The target is a bacterial polymerase beta nucleotidyltransferase domain-containing protein.

Target sequence: MKYGLKSIHISKINKVFSEYSQIQKVVLYGSRAKGNFKNGSDIDLTMYGENLELGLLFKIENKLDDLLLAYTIDLSIFNNIDNKSLIEHINRVGICFYTKKRE

Starting nanobody, numbered sequentially along its chain: DVQLVESGGGLVQAGGSLRLSCAASGFTSNSYIEYWGRQAPGKGREWVSGIGWNGSDIAYASSVKGRFTISRDNAKNTLYLQMNNLKPEDTALYYCARKEFIIPRRIYWGQGTQVTVSS

Predicted structure:
Amino acid sequence: MKYGLKSIHISKINKVFSEYSQIQKVVLYGSRAKGNFKNGSDIDLTMYGENLELGLLFKIENKLDDLLLAYTIDLSIFNNIDNKSLIEHINRVGICFYTKKRE
Amino acid sequence: DVQLVESGGGLVQAGGSLRLSCAASGFTSNSYIEYWGRQAPGKGREWVSGIGWNGSDIAYASSVKGRFTISRDNAKNTLYLQMNNLKPEDTALYYCARKEFIIPRRIYWGQGTQVTVSS
Repeated sequence: MKYGLKSIHISKINKVFSEYSQIQKVVLYGSRAKGNFKNGSDIDLTMYGENLELGLLFKIENKLDDLLLAYTIDLSIFNNIDNKSLIEHINRVGICFYTKKRE
Repeated sequence: DVQLVESGGGLVQAGGSLRLSCAASGFTSNSYIEYWGRQAPGKGREWVSGIGWNGSDIAYASSVKGRFTISRDNAKNTLYLQMNNLKPEDTALYYCARKEFIIPRRIYWGQGTQVTVSS
């Protein structure tokens, strides 16, 4: 269990991210990153990369929904976030959830 | 108290057009995306089209691209979906949604407006 998630579920989620070369990394934030989550807590993820477009966000959300996991995944594109408090939260508590492999 | 209210649904023949509206009220953040989704009877929810707060980051599902146009009137705080060349498979409850990038993260949904396309 990592962040209150089974390793197999983390692997399934990261396999989806790995299908899109535009994604450089994905950061976990919120209660699961802070360690104060509850069983029903969302998985708060934000994607980093240049020129990540809104259409890509929706495609990835559809693929994550197709995994039929018992979790709600709240996905965003970091560069689309304009709220300073949320940016500061992500920078302060964010944990690398996925990193694009170089080789 | 925030609210999203859809309107403009109805019954239309295949090949026809409808324009959906989603009036937003009570929101104070300008760090968000808005989108239209739909749910046909007995099926899961499907995103249709989305737009960023500044109006320039627009996306469409492949099933509607070229037929539907999303737009936003920031003065009226209203999201639109112009639906042209409607097909029976477009029959669904259409809802608007707003994903705000604030703490805590919030996704808001309208109640939906029914669109029925007869063959």

None of these binders has been made or tested, so every structure and binding outcome is a computed prediction.

After aspartate goes in place of Lys99 in CDR3, the binder is predicted to lose affinity relative to the starting design, our first incumbent. Lys99 forms a salt bridge with the target's Glu61 and a hydrogen bond to the backbone of its Leu75. The variant cannot be placed reliably, probably because aspartate supplies neither interaction and brings negative charge to an acidic patch.

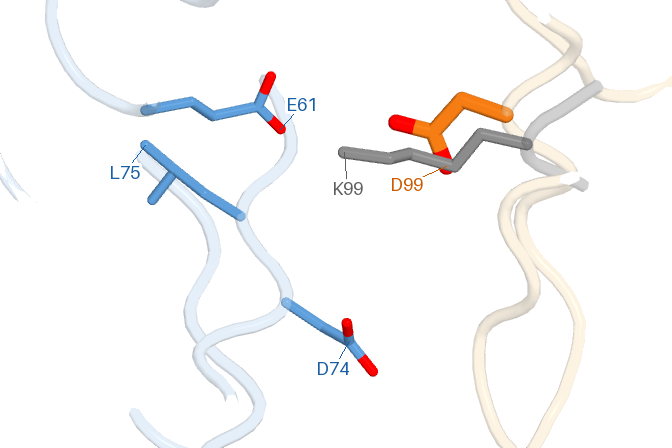
Aspartate in place of Lys99 near the target's Glu61, Asp74 and Leu75, with the old side chain gray, the new one orange and target residues blue. Only one of the repeated predictions is pictured each time, with dashes for its possible hydrogen bonds; some don't hold up in repeat predictions, and the text doesn't count them.

For lysine in place of Ser31 in CDR1 and leucine in place of Ile51 in CDR2, predicted binding deteriorates. Ser31 only grazes the target loop from Asp82's neighbor Asn83 back to Asn80, and Ile51 hardly reaches the target's Leu54. The variant has no dependable bound structure, and these faint contacts do not reveal which substitution is responsible.

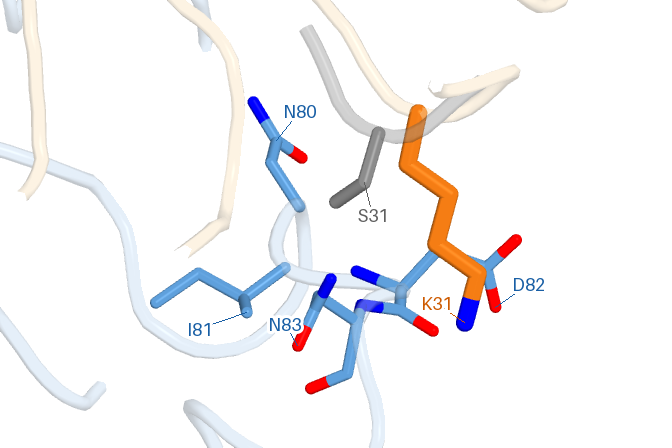
Lysine in place of Ser31, overlaid on the earlier design's pose beside target residues Asn80 to Asn83.

With tyrosine in place of Phe101 and glycine in place of Ile102, both in CDR3, the modelled association seems to hold. Tyrosine rests against the target's Ser76 as phenylalanine does, while position 102 stays at the fringe of the target's Asn83 and Leu86. The binder's Arg105 stops packing against the target's Tyr29, at no evident net cost. The incumbent stays.

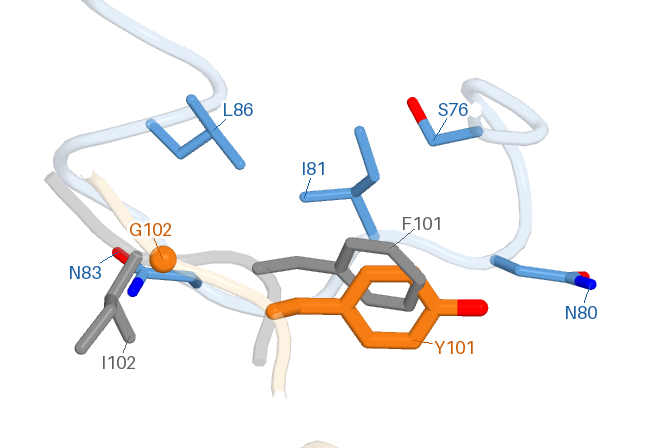
Tyrosine in place of Phe101 and glycine in place of Ile102, near the target's Ser76, Asn83 and Leu86.

Aspartate in place of Gly50 in CDR2 is expected to make a poorer binder than the incumbent. Gly50 lies just within reach of Leu54 and Phe58 on a target helix, and the variant finds no convincing way to dock. A charged side chain is probably hard to accommodate beside these hydrophobic residues.

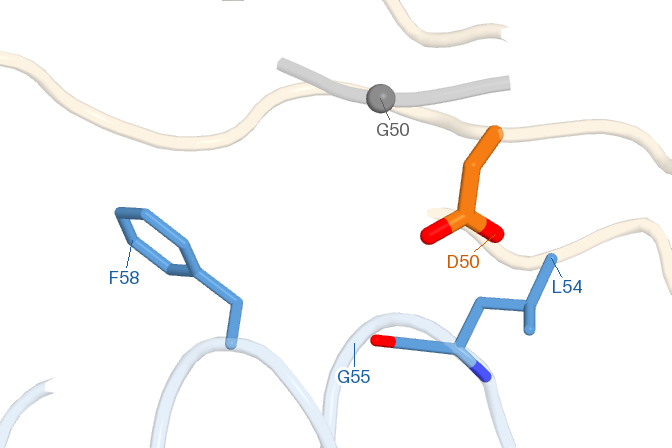
Aspartate in place of Gly50, with the target's Leu54, Gly55 and Phe58.

The variant with leucine in place of Phe101 is predicted to bind more tightly, and becomes the incumbent. The phenylalanine ring packs against the target's Ser76, whereas leucine only brushes that residue, along with Asn80, Ile81, Asn83 and Leu86. These contacts do not explain the gain, though a smaller hydrophobic side chain may let CDR3 settle more comfortably.

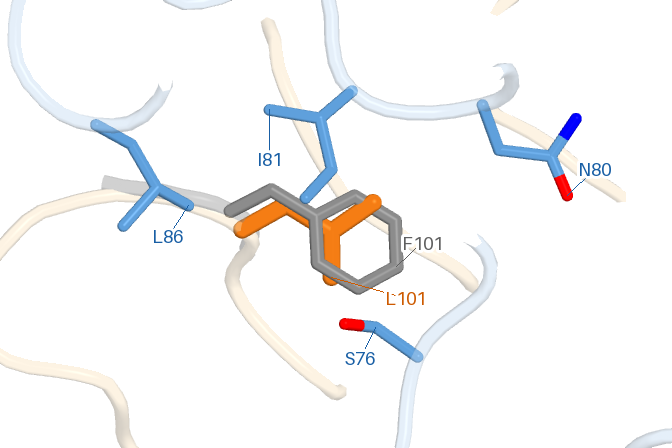
Leucine in place of Phe101, among the target's Ser76, Asn80, Ile81 and Leu86.

Once it carries arginine in place of Ser31 and lysine in place of Leu101, the binder is predicted to hold the target far more loosely. In the incumbent, Ser31 now hydrogen-bonds to the target's Asp82, and Leu101 lies near its Ile81 and Leu86. No reliable complex emerges for the variant. Crowding at position 31 or a charge among hydrophobic neighbors at position 101 could each contribute.

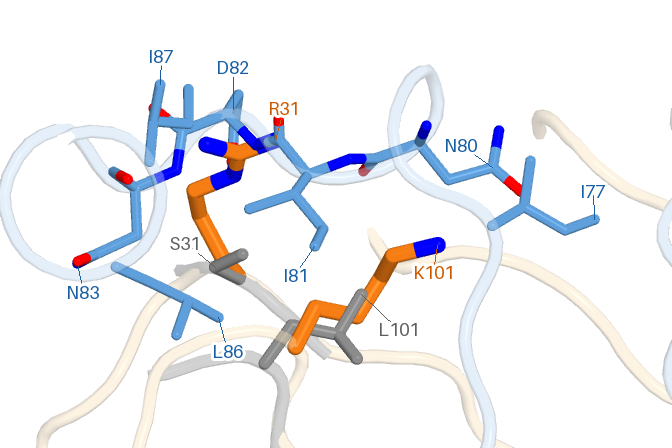
Lysine in place of Leu101 and arginine in place of Ser31, overlaid on the earlier pose near the target's Ile81, Asp82 and Leu86.

After arginine goes in place of Tyr35 in CDR1 and histidine in place of Trp53 in CDR2, the binder shows a computed gain in affinity. Arg35 keeps tyrosine's packing against the target's Phe58 and adds a salt bridge to Glu61. His53 hydrogen-bonds to the target's Asp82, where tryptophan simply packs. Elsewhere, the binder's Ile33 and Trp47 pick up packing against the target's Phe58 and Gly55, respectively, and its Lys99 gains a salt bridge to the target's Asp74. Both substitutions plausibly suit this acidic surface, so neither takes sole credit, and both are carried forward.

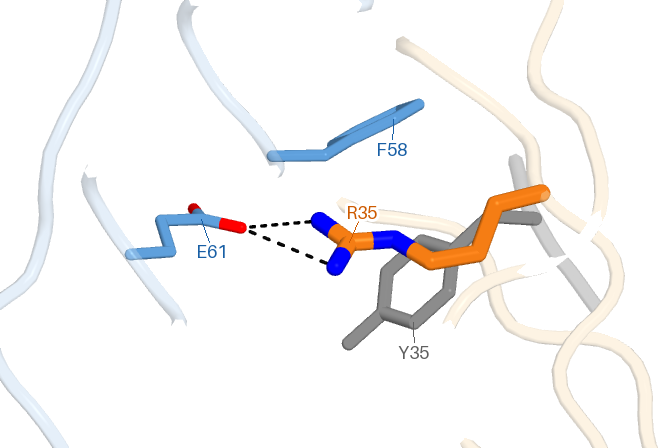
Arginine in place of Tyr35, beside the target's Phe58 and Glu61.

For valine in place of Ile33 in CDR1, predicted binding deteriorates sharply. Ile33 nestles against the target's Leu54 and Phe58, and with valine the binding arrangement becomes uncertain. Valine is also hydrophobic and branched but has one carbon fewer, which suggests that this patch needs isoleucine's full reach.

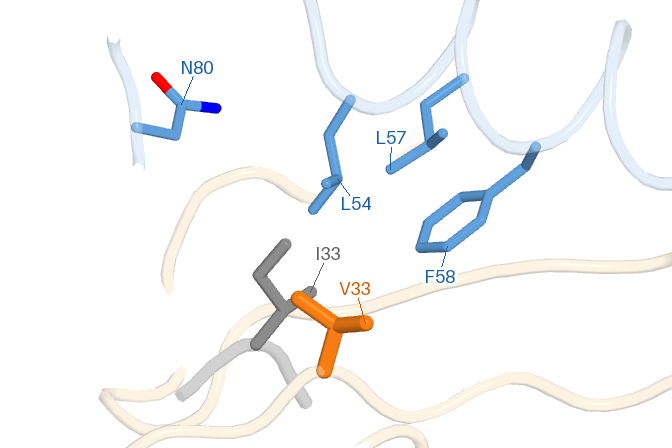
Valine in place of Ile33, with the target's Leu54, Leu57, Phe58 and Asn80.

With histidine in place of Ser31, the modelled association seems to weaken. Histidine retains the hydrogen bond to the target's Asp82 and adds packing against Asp82 and Asn83. The binder's Arg105 gains a hydrogen bond to the target's Ser76, while its Ile102 loses packing against the target's Asn83. The larger side chain may disturb the fit along this loop, a reminder that added contacts need not improve a design.

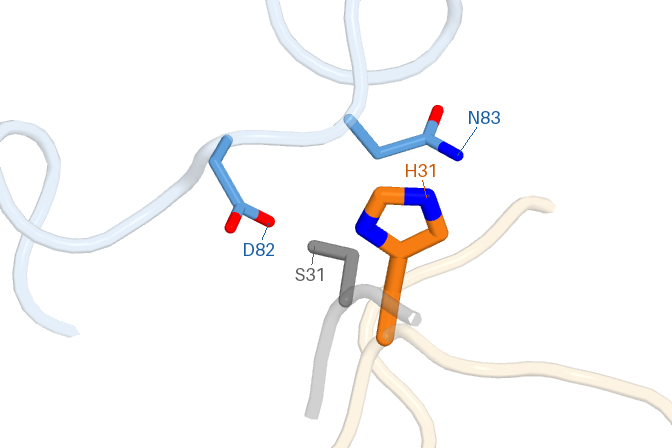
Histidine in place of Ser31, beside the target's Asp82 and Asn83.

Valine in place of Ile51 gives a binder predicted to be on par with the incumbent, which stays. Either side chain makes only glancing contact with the target's Leu54. The same trimming that is so costly at position 33 is tolerated here, presumably because this residue contributes little to the interface.

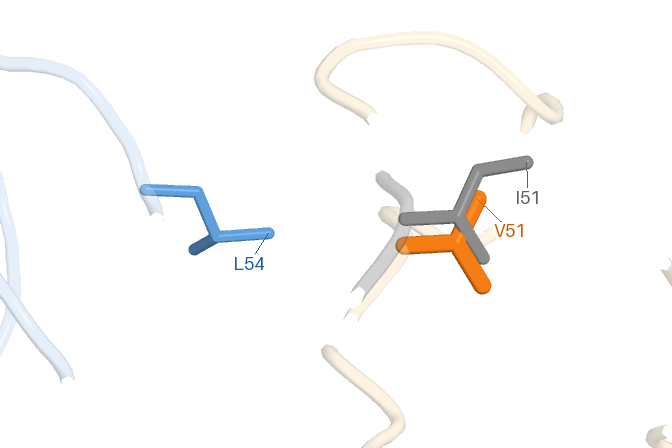
Valine in place of Ile51, near the target's Leu54.

The variant with asparagine in place of both Gly50 in CDR2 and Ile103 in CDR3 is computed to bind far less tightly. Ile103 lies against Leu86 and His89 on a target helix, while Gly50 borders the target's Leu54 and Phe58. The variant lacks a trustworthy docking position. Lost hydrophobic packing at position 103 and crowding at position 50 are both plausible, and the pair cannot separate them.

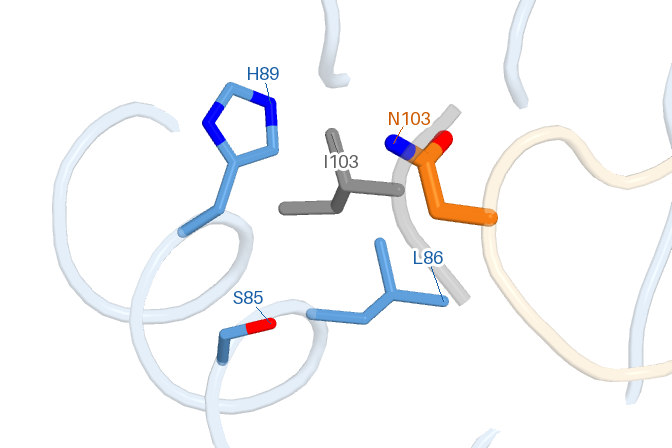
Asparagine in place of Ile103, with the target's Ser85, Leu86 and His89.

Once lysine stands in place of Ile102, the binder is expected to bind more loosely. Ile102 packs against the target's Asn83, which lysine merely skims, and the binder's Ala59 also loses its packing against the target's Leu54. Since glycine is tolerated here in an earlier pair, lysine's charge or length may matter more than the absence of isoleucine.

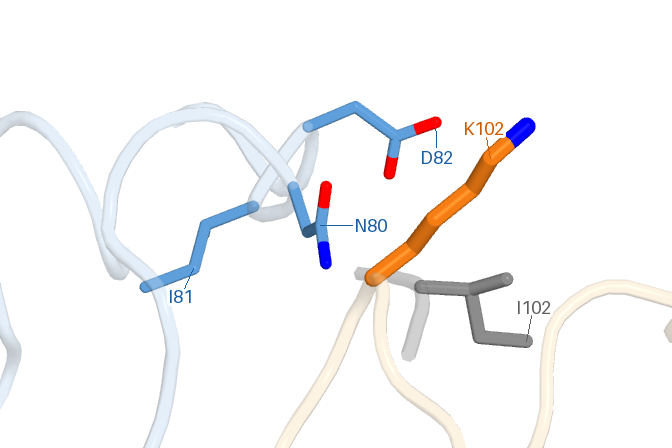
Lysine in place of Ile102, with the old binder overlaid on the new pose near the target's Asn80, Ile81 and Asp82.

After leucine goes in place of Gly52 in CDR2, the binder shows a large predicted gain in affinity. Glycine scarcely meets the target's Leu54, while leucine reaches out to pack against its Asn80. The binder's Asp57 also gains packing against the target's Glu53 and a hydrogen bond to the backbone of Leu54. Leucine appears to fill unused space and help seat CDR2, and this variant becomes the incumbent.

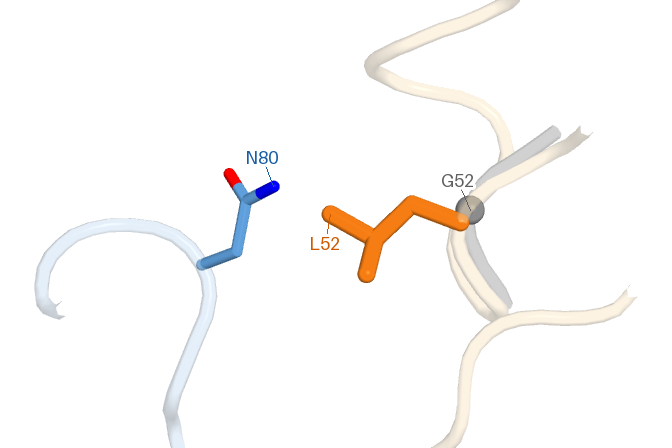
Leucine in place of Gly52, beside the target's Asn80.

For asparagine in place of His53, computed binding deteriorates. Histidine's hydrogen bond to the target's Asp82 disappears, asparagine finds no lasting contact of its own, and the binder's Asp57 no longer packs against the target's Glu53. Asparagine can donate hydrogen bonds too, but it may be too short to make this one.

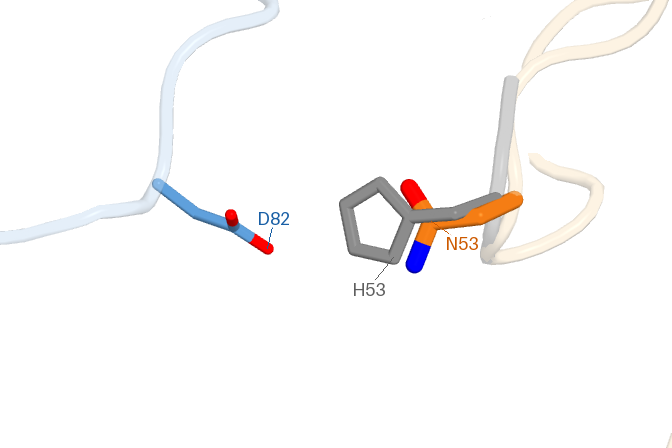
Asparagine in place of His53, near the target's Asp82.

With glutamine in place of Leu52, the modelled association seems to weaken greatly. Glutamine still packs against the target's Asn80 and even adds a hydrogen bond to its backbone, though the binder's Asp57 again loses packing against the target's Glu53. The new bond may not repay the cost of stripping water from a polar amide, a cost leucine avoids.

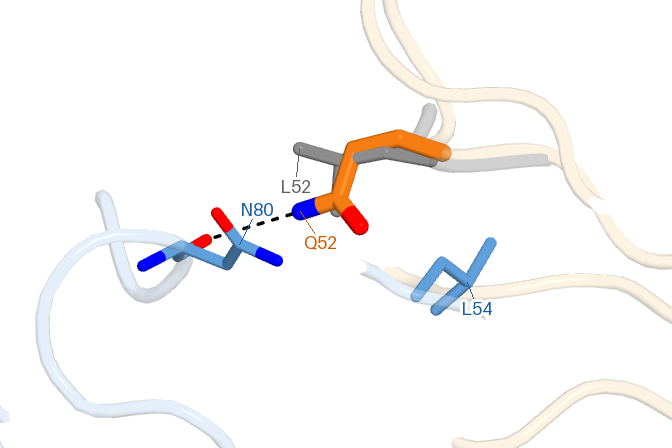
Glutamine in place of Leu52, with the target's Leu54 and Asn80.

Asparagine in place of Ile33, together with lysine in place of Arg105 in CDR3, is predicted to make a far poorer binder. In the incumbent, Ile33 covers the target's Leu54 and Phe58. Arg105 lies against the target's Tyr29 and Asp74, with a hydrogen bond to the former and a salt bridge to the latter. The variant yields no credible complex. The valine result makes position 33 the likelier cause, although this pair does not isolate it.

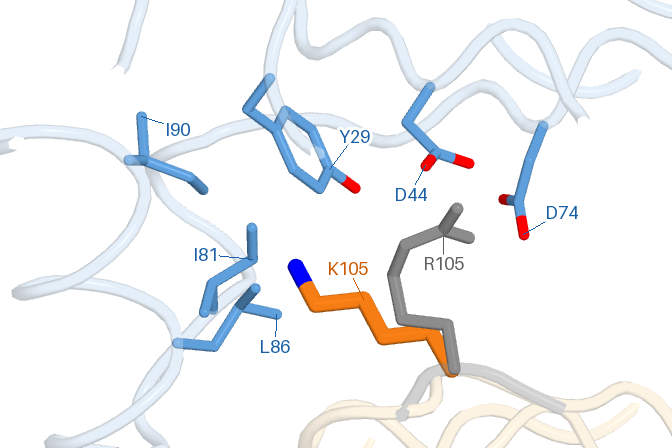
Lysine in place of Arg105, overlaid on the earlier pose near the target's Tyr29, Asp44 and Asp74.

The variant with tyrosine in place of Arg35 and isoleucine in place of Arg105 is expected to bind about as tightly as the incumbent, which stays. Tyr35 keeps the packing against the target's Phe58 but gives up the salt bridge to Glu61, and Ile105 only grazes the target's Tyr29 and Asp74. The binder also loses Ile33's packing against Phe58 and Lys99's salt bridge to Asp74. Its Ser31 may compensate, trading its former hydrogen bond to the target's Asp82 for packing there and bonds to the backbone of Asp82 and Asn83. Neither arginine appears indispensable.

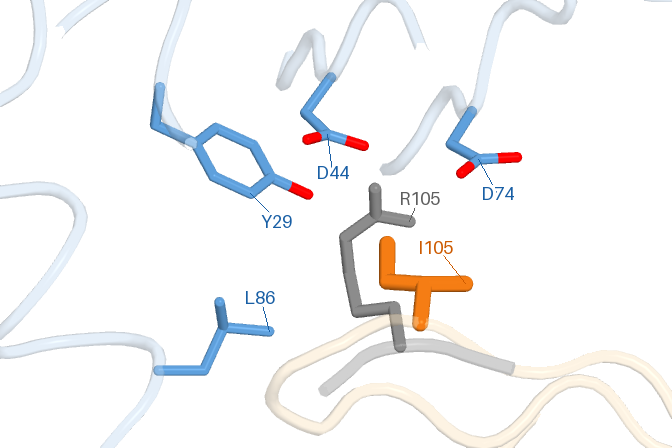
Isoleucine in place of Arg105, with the target's Tyr29, Asp44, Asp74 and Leu86.

Once alanine stands in place of Arg105, the binder is predicted to bind much as before, and the incumbent is kept. Arginine's packing, hydrogen bond and salt bridge at the target's Tyr29 and Asp74 give way to a faint touch on Asp74. Those interactions may only just repay the cost of desolvating and immobilizing a long, charged side chain.

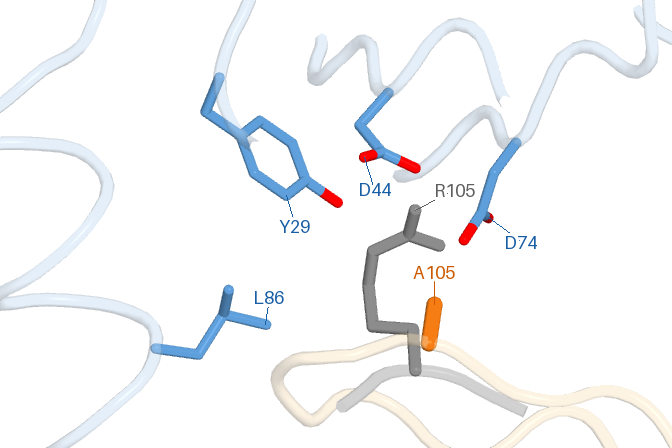
Alanine in place of Arg105, with the target's Tyr29, Asp44, Asp74 and Leu86.

The best design overall carries arginine in place of Tyr35, leucine in place of Gly52, histidine in place of Trp53 and leucine in place of Phe101. It is predicted to bind far better than the starting nanobody, and its interface is modelled with confidence.

Final sequence: DVQLVESGGGLVQAGGSLRLSCAASGFTSNSYIERWGRQAPGKGREWVSGILHNGSDIAYASSVKGRFTISRDNAKNTLYLQMNNLKPEDTALYYCARKELIIPRRIYWGQGTQVTVSS

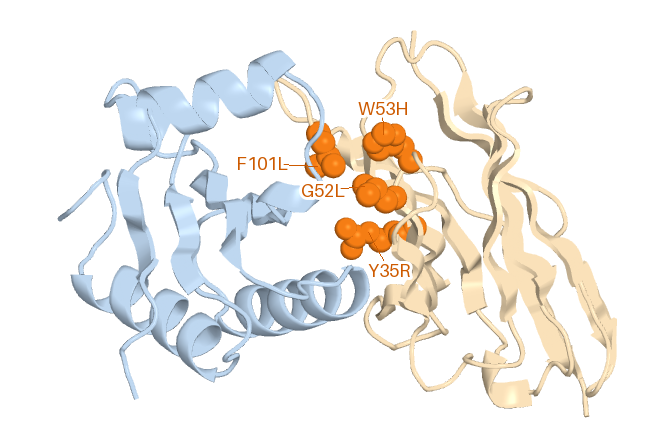
The whole final complex, with the target pale blue, the binder pale orange and the side chains that differ from the start as orange spheres.

The predictions favor a binder that covers the target's Leu54 and Phe58 with closely fitting hydrophobic groups. The binder's Ile33 is central, with even valine falling well short, and is joined by Ala59 and the framework's Trp47. Leucine is preferred at binder position 52, against the target's Asn80, and at position 101, where it outperforms phenylalanine. The binder's Ile102 and Ile103 extend the packing to the target's Asn83, Leu86 and His89.

Around that packing, the predictions favor positive charges and hydrogen-bond donors placed to meet the target's acidic residues. The binder's Lys99 pairs with Glu61 and Asp74, while its His53 and small Ser31 bond to Asp82. Its Arg35 suits the target's Phe58 and Glu61, though its separate benefit is unproven, and its Arg105 is replaceable despite looking well connected.

On the binder, the predictions argue against aspartate at position 50 or 99, a shorter side chain at 33, a bulkier one at 31, glutamine at 52, asparagine at 53 and lysine at 102. They favor side chains whose size and polarity match their surroundings over those that merely add a contact.